Researcher: The target is a phage family protein, or possibly one domain of it: MIKEVTEQELAEKSVAPRVTKAQIDSLMERVTYTVEQRPGGTTSTFVHAFLDGKFFLATGFSACVNAENFDAEIGERMARGNAEKSAENKLWELEGYRLFATNY

The starting minibinder is: MKVVTVKEDGVEVKVYLDDLNNATGFEVKDKDGNDLFFIASVYYEPFDDALLVVVAYFDPEENSWGIITVEVKR

Here is the predicted structure of the unmutated complex.
């Protein structure tokens, strides 16, 4: 946003409403994560992403083929990365629907 | 036909399985027996040859979502 841009100029430049990366980035700041490691003694790690701790967005998953290669920190980081990416994609999808339902 | 049932915080999840332990259906109910809206995602755990079912359900009384995970060994 240009500091000196007026509200009138923004309205004139916005020919049609759209979802922006800035909107999604702002929502991503409100995303929180819970971790579930080794359900049932498996090599799996889940990270669940929630908006404001209440609205489920996505689950990230990682697993090891060989249990000897299991590392809790690496598994969590991979699952977290997957959860974050999936949550972001979900927010794009949901904001797209919200725009459609609100303006068309 | 088999059924795996998990209950957590008054929410009951049933996972219906075929003879090969593939998930073929789901039911999610609150403590009063009412159906809850849910999203079920199935993940394959390769080391143990297991299915991990993540059920995200909506609790209308809390206006929030919860998670229940069900493991199915194949």
């Amino acid at each position: 946003m240009i500091k000196e841009v007026t509200e009138q100029e923004l309205a004139e430049k916005s020919v049609a409403p759209r979802v922006t990366k800035a909107q999604i980035d702002s929502l991503m700041e409100r995303v929180t994560y819970t971790v579930e490691q080794r359900p049932g003694g498996t090599t799996s790690t889940f990270v669940h992403a929630f908006l404001d701790g209440k609205f489920f967005l996505a689950t990230g998953f990682s697993a090891c083929v060989n249990a000897e290669n299991f590392d809790a920190e690496i598994g969590e980081r991979m699952a977290r990365g997957n959860a974050e990416k999936s949550a972001e994609n979900k927010l794009w999808e949901l904001e797209g629907y919200r725009l459609f339902a609100t303006n068309y | 036909m088999k059924v795996v049932t998990v209950k957590e915080d008054g929410v009951e999840v049933k996972v219906y399985l075929d003879d090969l332990n593939n998930a073929t259906g789901f039911e999610v109910k609150d403590k009063d027996g009412n159906d809850l809206f849910f999203i079920a995602s199935v993940y394959y755990e390769p080391f143990d040859d297991a299915l991990l079912v993540v059920v995200a359900y909506f609790d209308p009384e809390e206006n929030s979502w919860g998670i229940i995970t069900v493991e199915v060994k194949r």

Modeller: All structures and outcomes here are computed, not measured.

Researcher: What does swapping the binder's Phe47 to His do?

Modeller: Predicted binding is essentially unchanged. Both rings rest against the target's Thr43 and Ala67, so this loop position seems to tolerate a more polar ring. The starting design remains the baseline.

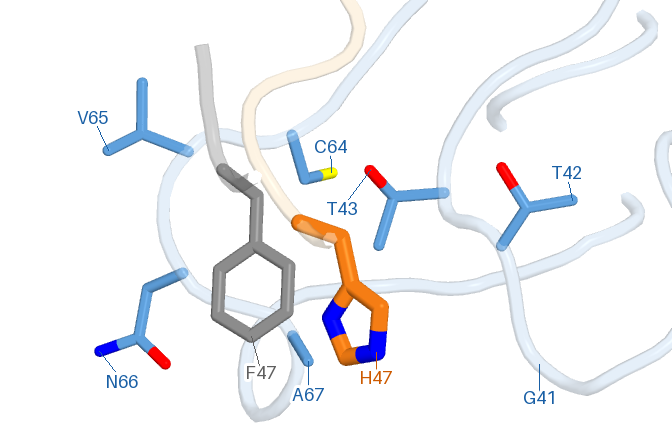
Phe47 to His near the target's Thr43 and Ala67, with the old side chain gray, the new one orange and target residues blue. Only one of the repeated predictions is pictured each time, with dashes for its possible hydrogen bonds; only those that persist from model to model count as bonds in the text.

Researcher: And Tyr43 to Phe, on the fourth strand?

Modeller: The modelled interaction holds level, so Tyr stays. Phe keeps the contacts with the target's Phe46 and Phe61 and adds Thr59, suggesting that the hydroxyl is dispensable.

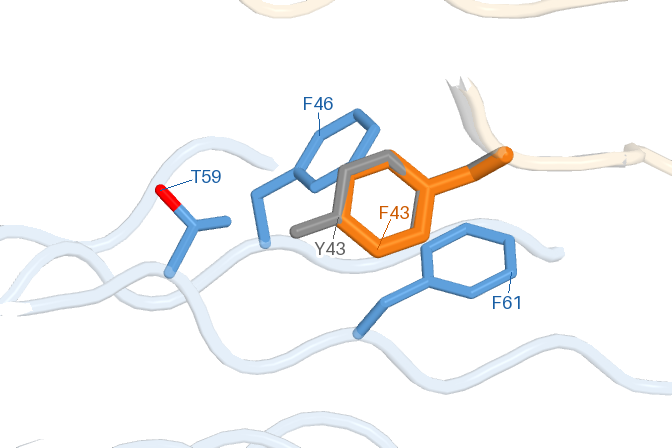
Tyr43 to Phe beside the target's Phe46, Thr59 and Phe61.

Researcher: What about Pro46 to Leu, in the loop after that strand?

Modeller: It makes no real difference to predicted binding. Leu gives up proline's contact with the target's Val65, while the binder's Leu52 picks up the target's Pro39, perhaps compensating. Pro stays.

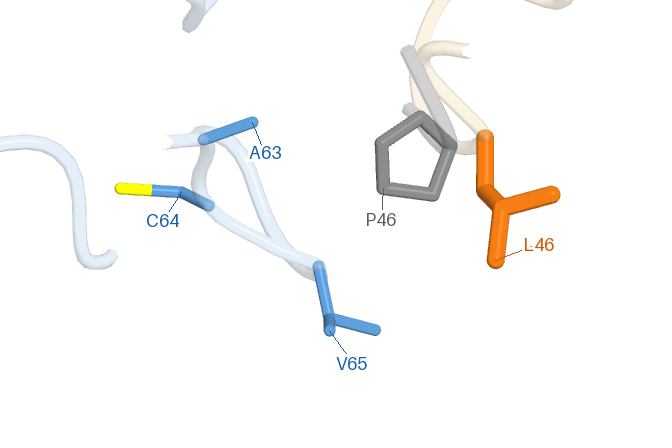
Pro46 to Leu near the target's Ala63, Cys64 and Val65.

Researcher: Suppose we combine Glu45 to Asp with Ile67 to Pro.

Modeller: That is predicted to impair binding, and with no reliable placement on the target, the mutant is dropped. Glu45 hydrogen-bonds to the target's Thr43, and Ile67 sits against its His48, Phe50 and Phe56. Proline lacks a backbone NH and could disrupt the sixth strand, though the swaps aren't separated.

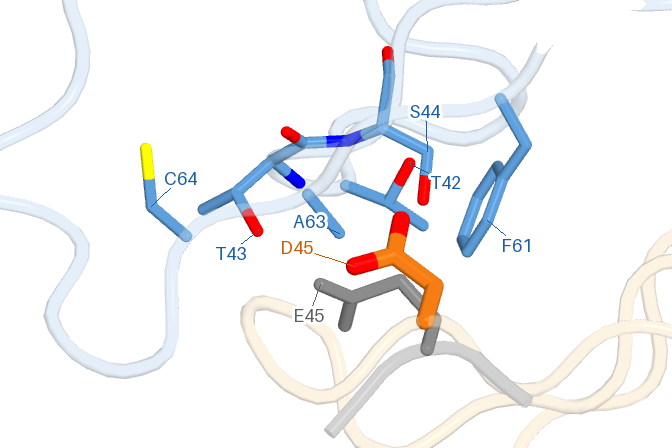
Glu45 to Asp, laid onto the baseline's pose near the target's Thr42, Thr43 and Ser44.

Researcher: And Glu45 to Asp paired with Phe47 to Ala?

Modeller: The modelled interaction gets stronger, making this the baseline. The shorter Asp hydrogen-bonds to the side chains and backbone of the target's Thr43 and Ser44. Ala47 makes a backbone hydrogen bond with the target's Cys64 and touches Asn66 and Ala67, while the binder's Asp48 bonds to the target's Thr43 backbone. Smaller residues may let the loops draw closer, but neither swap can claim the credit alone.

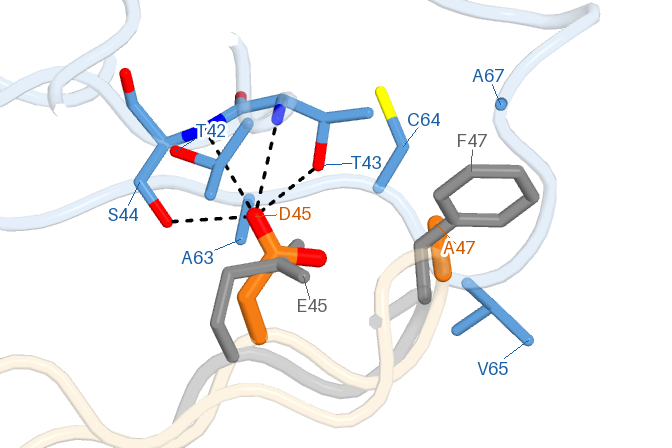
Glu45 to Asp and Phe47 to Ala among the target's Thr43, Ser44, Cys64 and Ala67.

Researcher: How about Tyr43 to Phe, Pro46 to Ile, Ala47 to Tyr and Glu62 to Tyr together?

Modeller: The modelled interaction gets much weaker, with no dependable arrangement, so none is kept. Phe43 is tolerated earlier, and Glu62 only grazes the target's Lys54. Bulk at 46 and 47 may crowd the new bond to the target's Cys64, although Phe47 does fit the starting design.

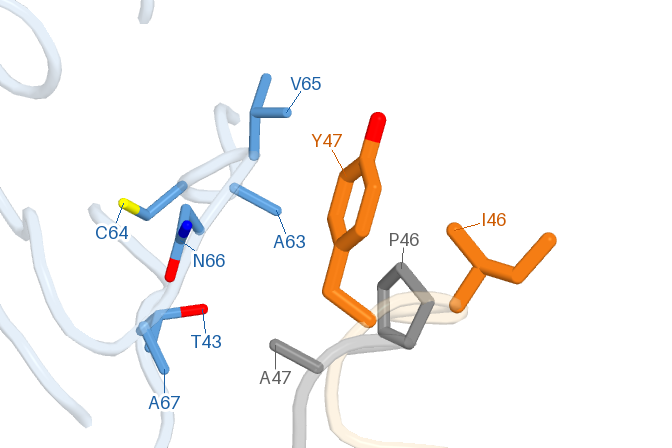
Ala47 to Tyr and Pro46 to Ile near the target's Cys64, Val65, Asn66 and Ala67.

Researcher: What happens with Leu52 to Phe, on the fifth strand?

Modeller: This swap is predicted to improve binding and joins the baseline. Leu touches the target's Pro39 and Phe46; Phe keeps both and reaches Thr42 and Ser44. The broad ring probably fills the space beside that target loop more completely.

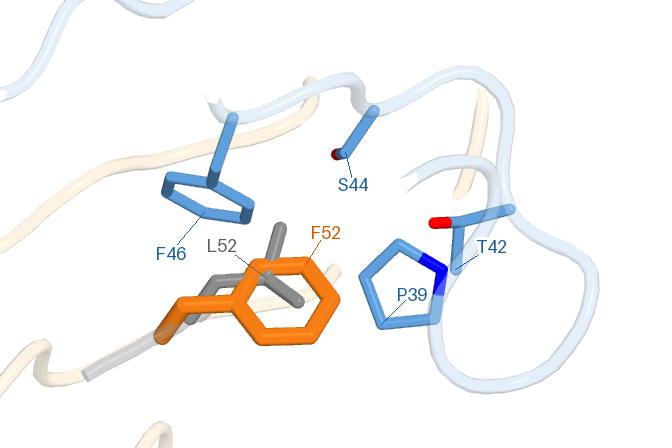
Leu52 to Phe among the target's Pro39, Thr42, Ser44 and Phe46.

Researcher: And Glu71 to Tyr, on the sixth strand?

Modeller: Predicted binding stays about where it is. Glu only brushes the target's Gly40, whereas Tyr lies against it, but the added contact brings no evident benefit. The baseline stands.

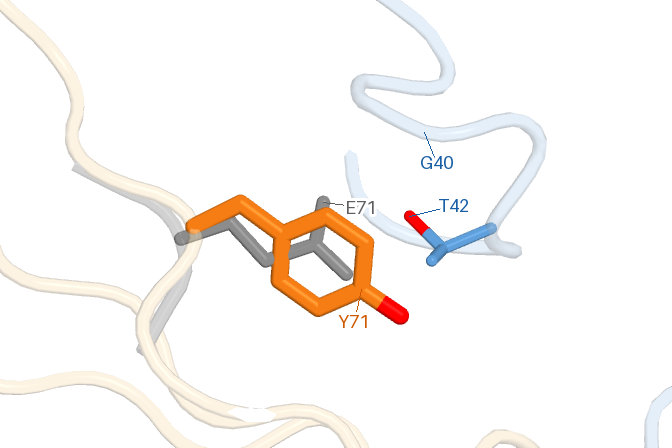
Glu71 to Tyr near the target's Gly40 and Thr42.

Researcher: What does Pro46 to Tyr do?

Modeller: It weakens the modelled interaction, so Pro stays. Tyr scarcely reaches the target's Val65, and the binder's Asp45 and Ala47 lose their bonds to the backbone of the target's Thr43 and Cys64. Proline may help shape the loop for those bonds; Leu is tolerated here, but in a design that lacks them.

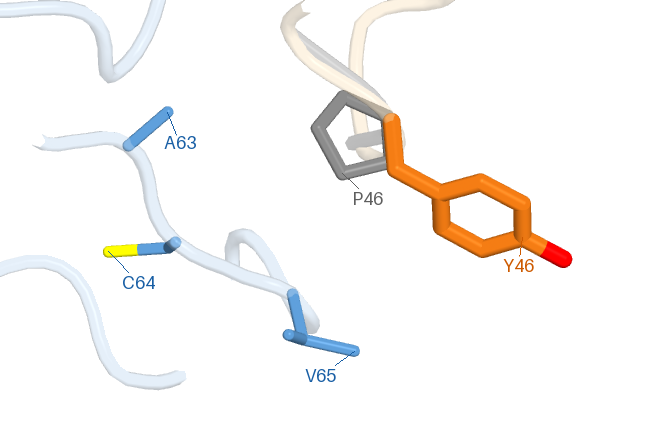
Pro46 to Tyr beside the target's Ala63, Cys64 and Val65.

Researcher: What about Trp65 to Phe with Val72 to Ile, both on the sixth strand?

Modeller: The pair is predicted to impair binding and is set aside. Phe keeps tryptophan's backbone bond to the target's Lys54 and its contacts with Phe55 and Phe56, and neither Val nor Ile at 72 steadily touches the target. Yet the binder's Asp45 and Ala47 again lose those bonds, which the local contacts don't explain.

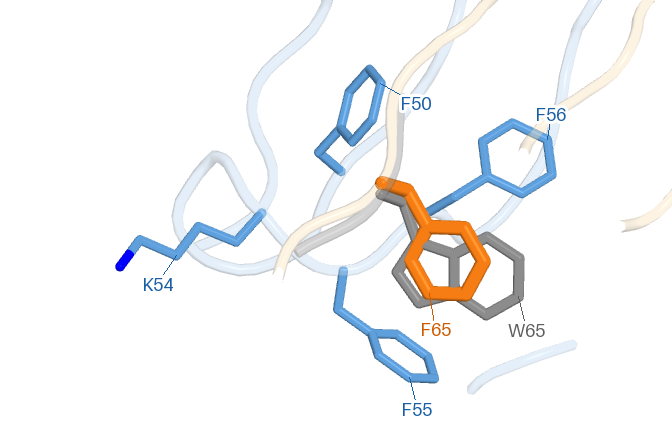
Trp65 to Phe beside the target's Phe50, Lys54, Phe55 and Phe56.

Researcher: And Tyr43 to Gln with Phe52 to Gln?

Modeller: The modelled interaction gets far weaker, leaving no trustworthy complex, and the baseline stays. Both binder rings lean on the target's Phe46, with Tyr43 also covering its Thr59 and Phe61. Flexible, polar glutamines presumably cover this hydrophobic surface poorly, though either swap could dominate.

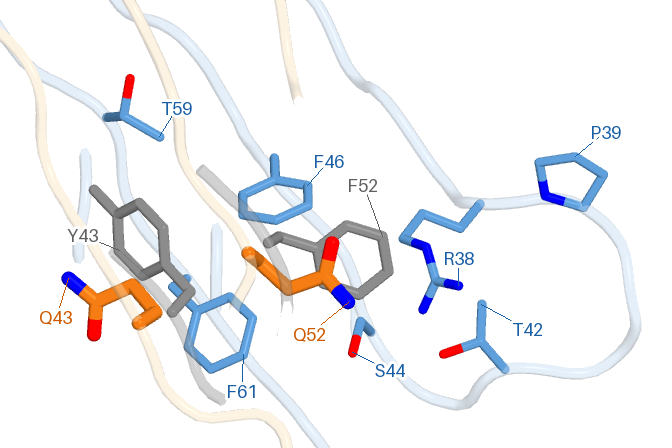
Phe52 to Gln and Tyr43 to Gln around the target's Pro39, Phe46 and Phe61.

Researcher: How does Glu71 to Leu fare?

Modeller: It is predicted to improve binding and carries forward. Like Glu, Leu only skims the target's Gly40, so contacts don't account for the gain. Losing the charge seems insufficient, since Tyr does that too.

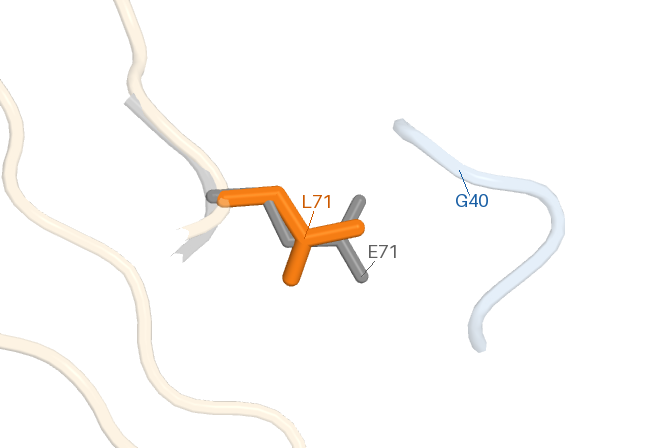
Glu71 to Leu near the target's Gly40.

Researcher: Now take Ala23 to Pro, Ser41 to Asp, Asp48 to Ser and Trp65 to Phe together.

Modeller: The modelled interaction gets stronger, and all four enter the baseline. Positions 23 and 41 make no lasting target contact. Ser48, like Asp, touches the target's Thr42 and bonds to the Thr43 backbone, and Phe65 preserves tryptophan's contacts. The binder's Asp45 now also nestles against the target's Thr43. No swap can be singled out, but Phe65 is evidently acceptable in this company.

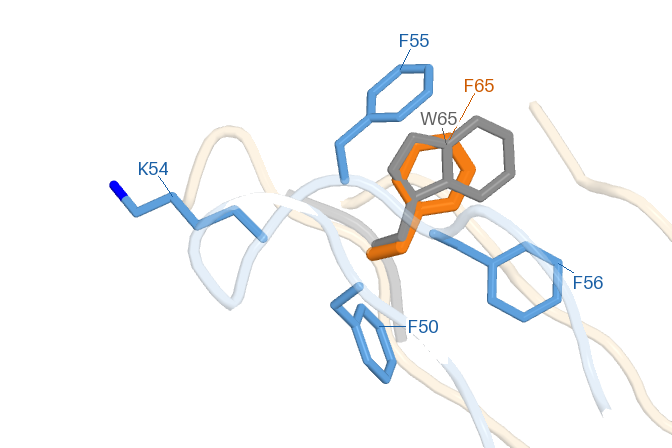
Trp65 to Phe against the target's Lys54, Phe55 and Phe56.

Researcher: What about Asp45 to Thr, Ala47 to Glu, Ala56 to Leu and Phe65 to Leu?

Modeller: They are predicted to impair binding severely, with no credible docking, and all are discarded. Thr may fail to reproduce aspartate's bonds to the target's Thr43 and Ser44, and Glu puts a charge beside its Cys64. The leucines replace a small residue and a ring that both meet the target's Phe56. Any of these could contribute.

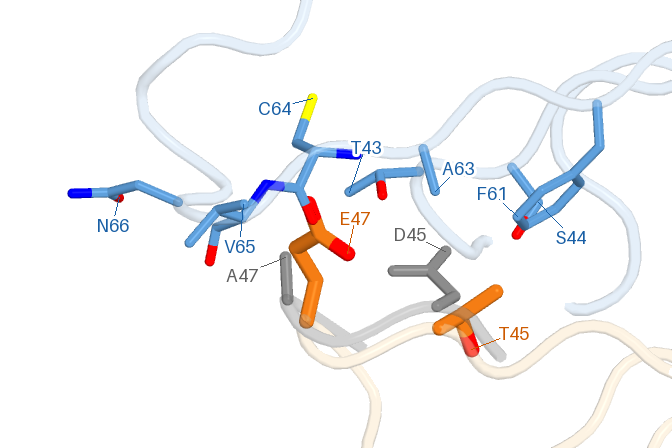
Asp45 to Thr and Ala47 to Glu, laid onto the baseline's pose near the target's Thr43, Ser44 and Cys64.

Researcher: And Leu71 to Tyr?

Modeller: The modelled interaction gets weaker, so Leu stays. Both hardly touch the target's Gly40, but with Tyr the binder's Arg74 loses its bond to the Gly40 backbone and its contact with the target's Thr42. The ring may displace the binder's tail.

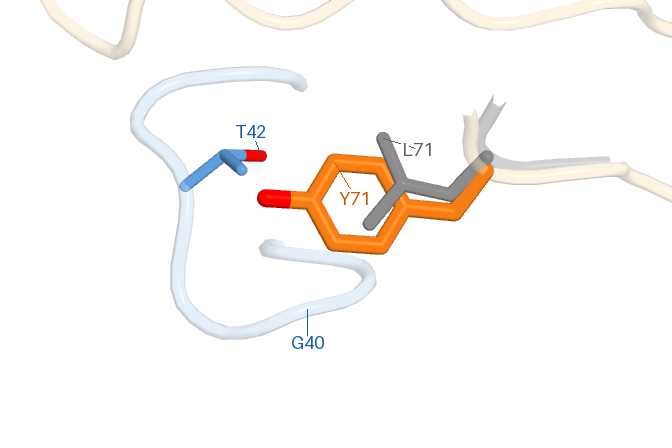
Leu71 to Tyr near the target's Gly40 and Thr42.

Researcher: What does Ser64 to Ala do, on the sixth strand?

Modeller: Predicted binding is effectively the same. Either residue touches the target's Lys54, so the hydroxyl appears to add little. Ser stays.

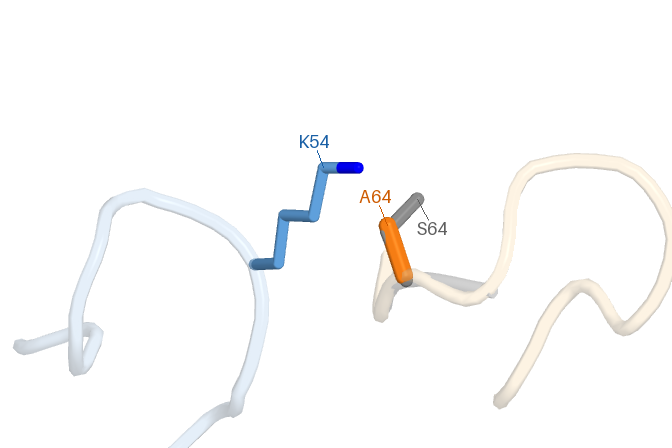
Ser64 to Ala beside the target's Lys54.

Researcher: Which design is best overall?

Modeller: The baseline carrying Pro23, Asp41, Asp45, Ala47, Ser48, Phe52, Phe65 and Leu71, with a confidently modelled interface and far stronger predicted binding than the start: MKVVTVKEDGVEVKVYLDDLNNPTGFEVKDKDGNDLFFIADVYYDPASDALFVVVAYFDPEENSFGIITVLVKR

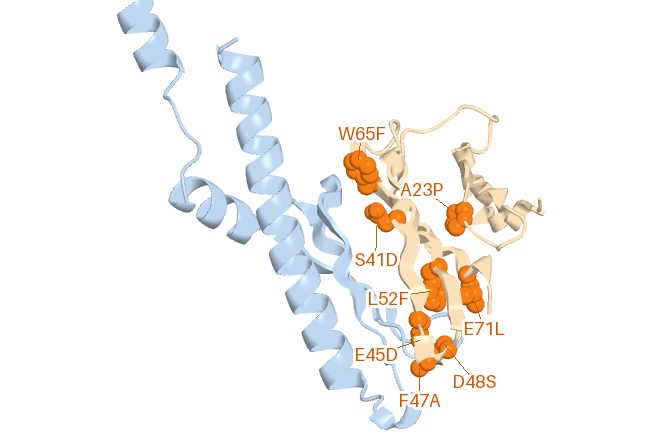
The final complex, with the target pale blue, the binder pale orange and side chains that differ from the start as orange spheres.

Researcher: So what does this target want from a binder?

Modeller: The predictions favor hydrophobic cover for its aromatic strands: rings at binder positions 43 and 52 around the target's Phe46, and a ring at 65, Ala56 and Ile67 around its Phe56. The backbone at 65 also bonds to the target's Lys54.

At the target's loops, they favor compact residues and hydrogen bonds: Asp45 and Ser or Asp at 48 toward its Thr43 and Ser44, and Pro46 with Ala47 toward its Cys64 and Val65. At the edge they prefer Leu71 to Glu or Tyr, with Arg74 reaching the target's Gly40.

They argue against Tyr at 46 and, less certainly because those swaps come in groups, against polar replacements for the rings at 43 and 52, proline at 67, and bulk or charge at 47 once the loop hydrogen bonds are in place.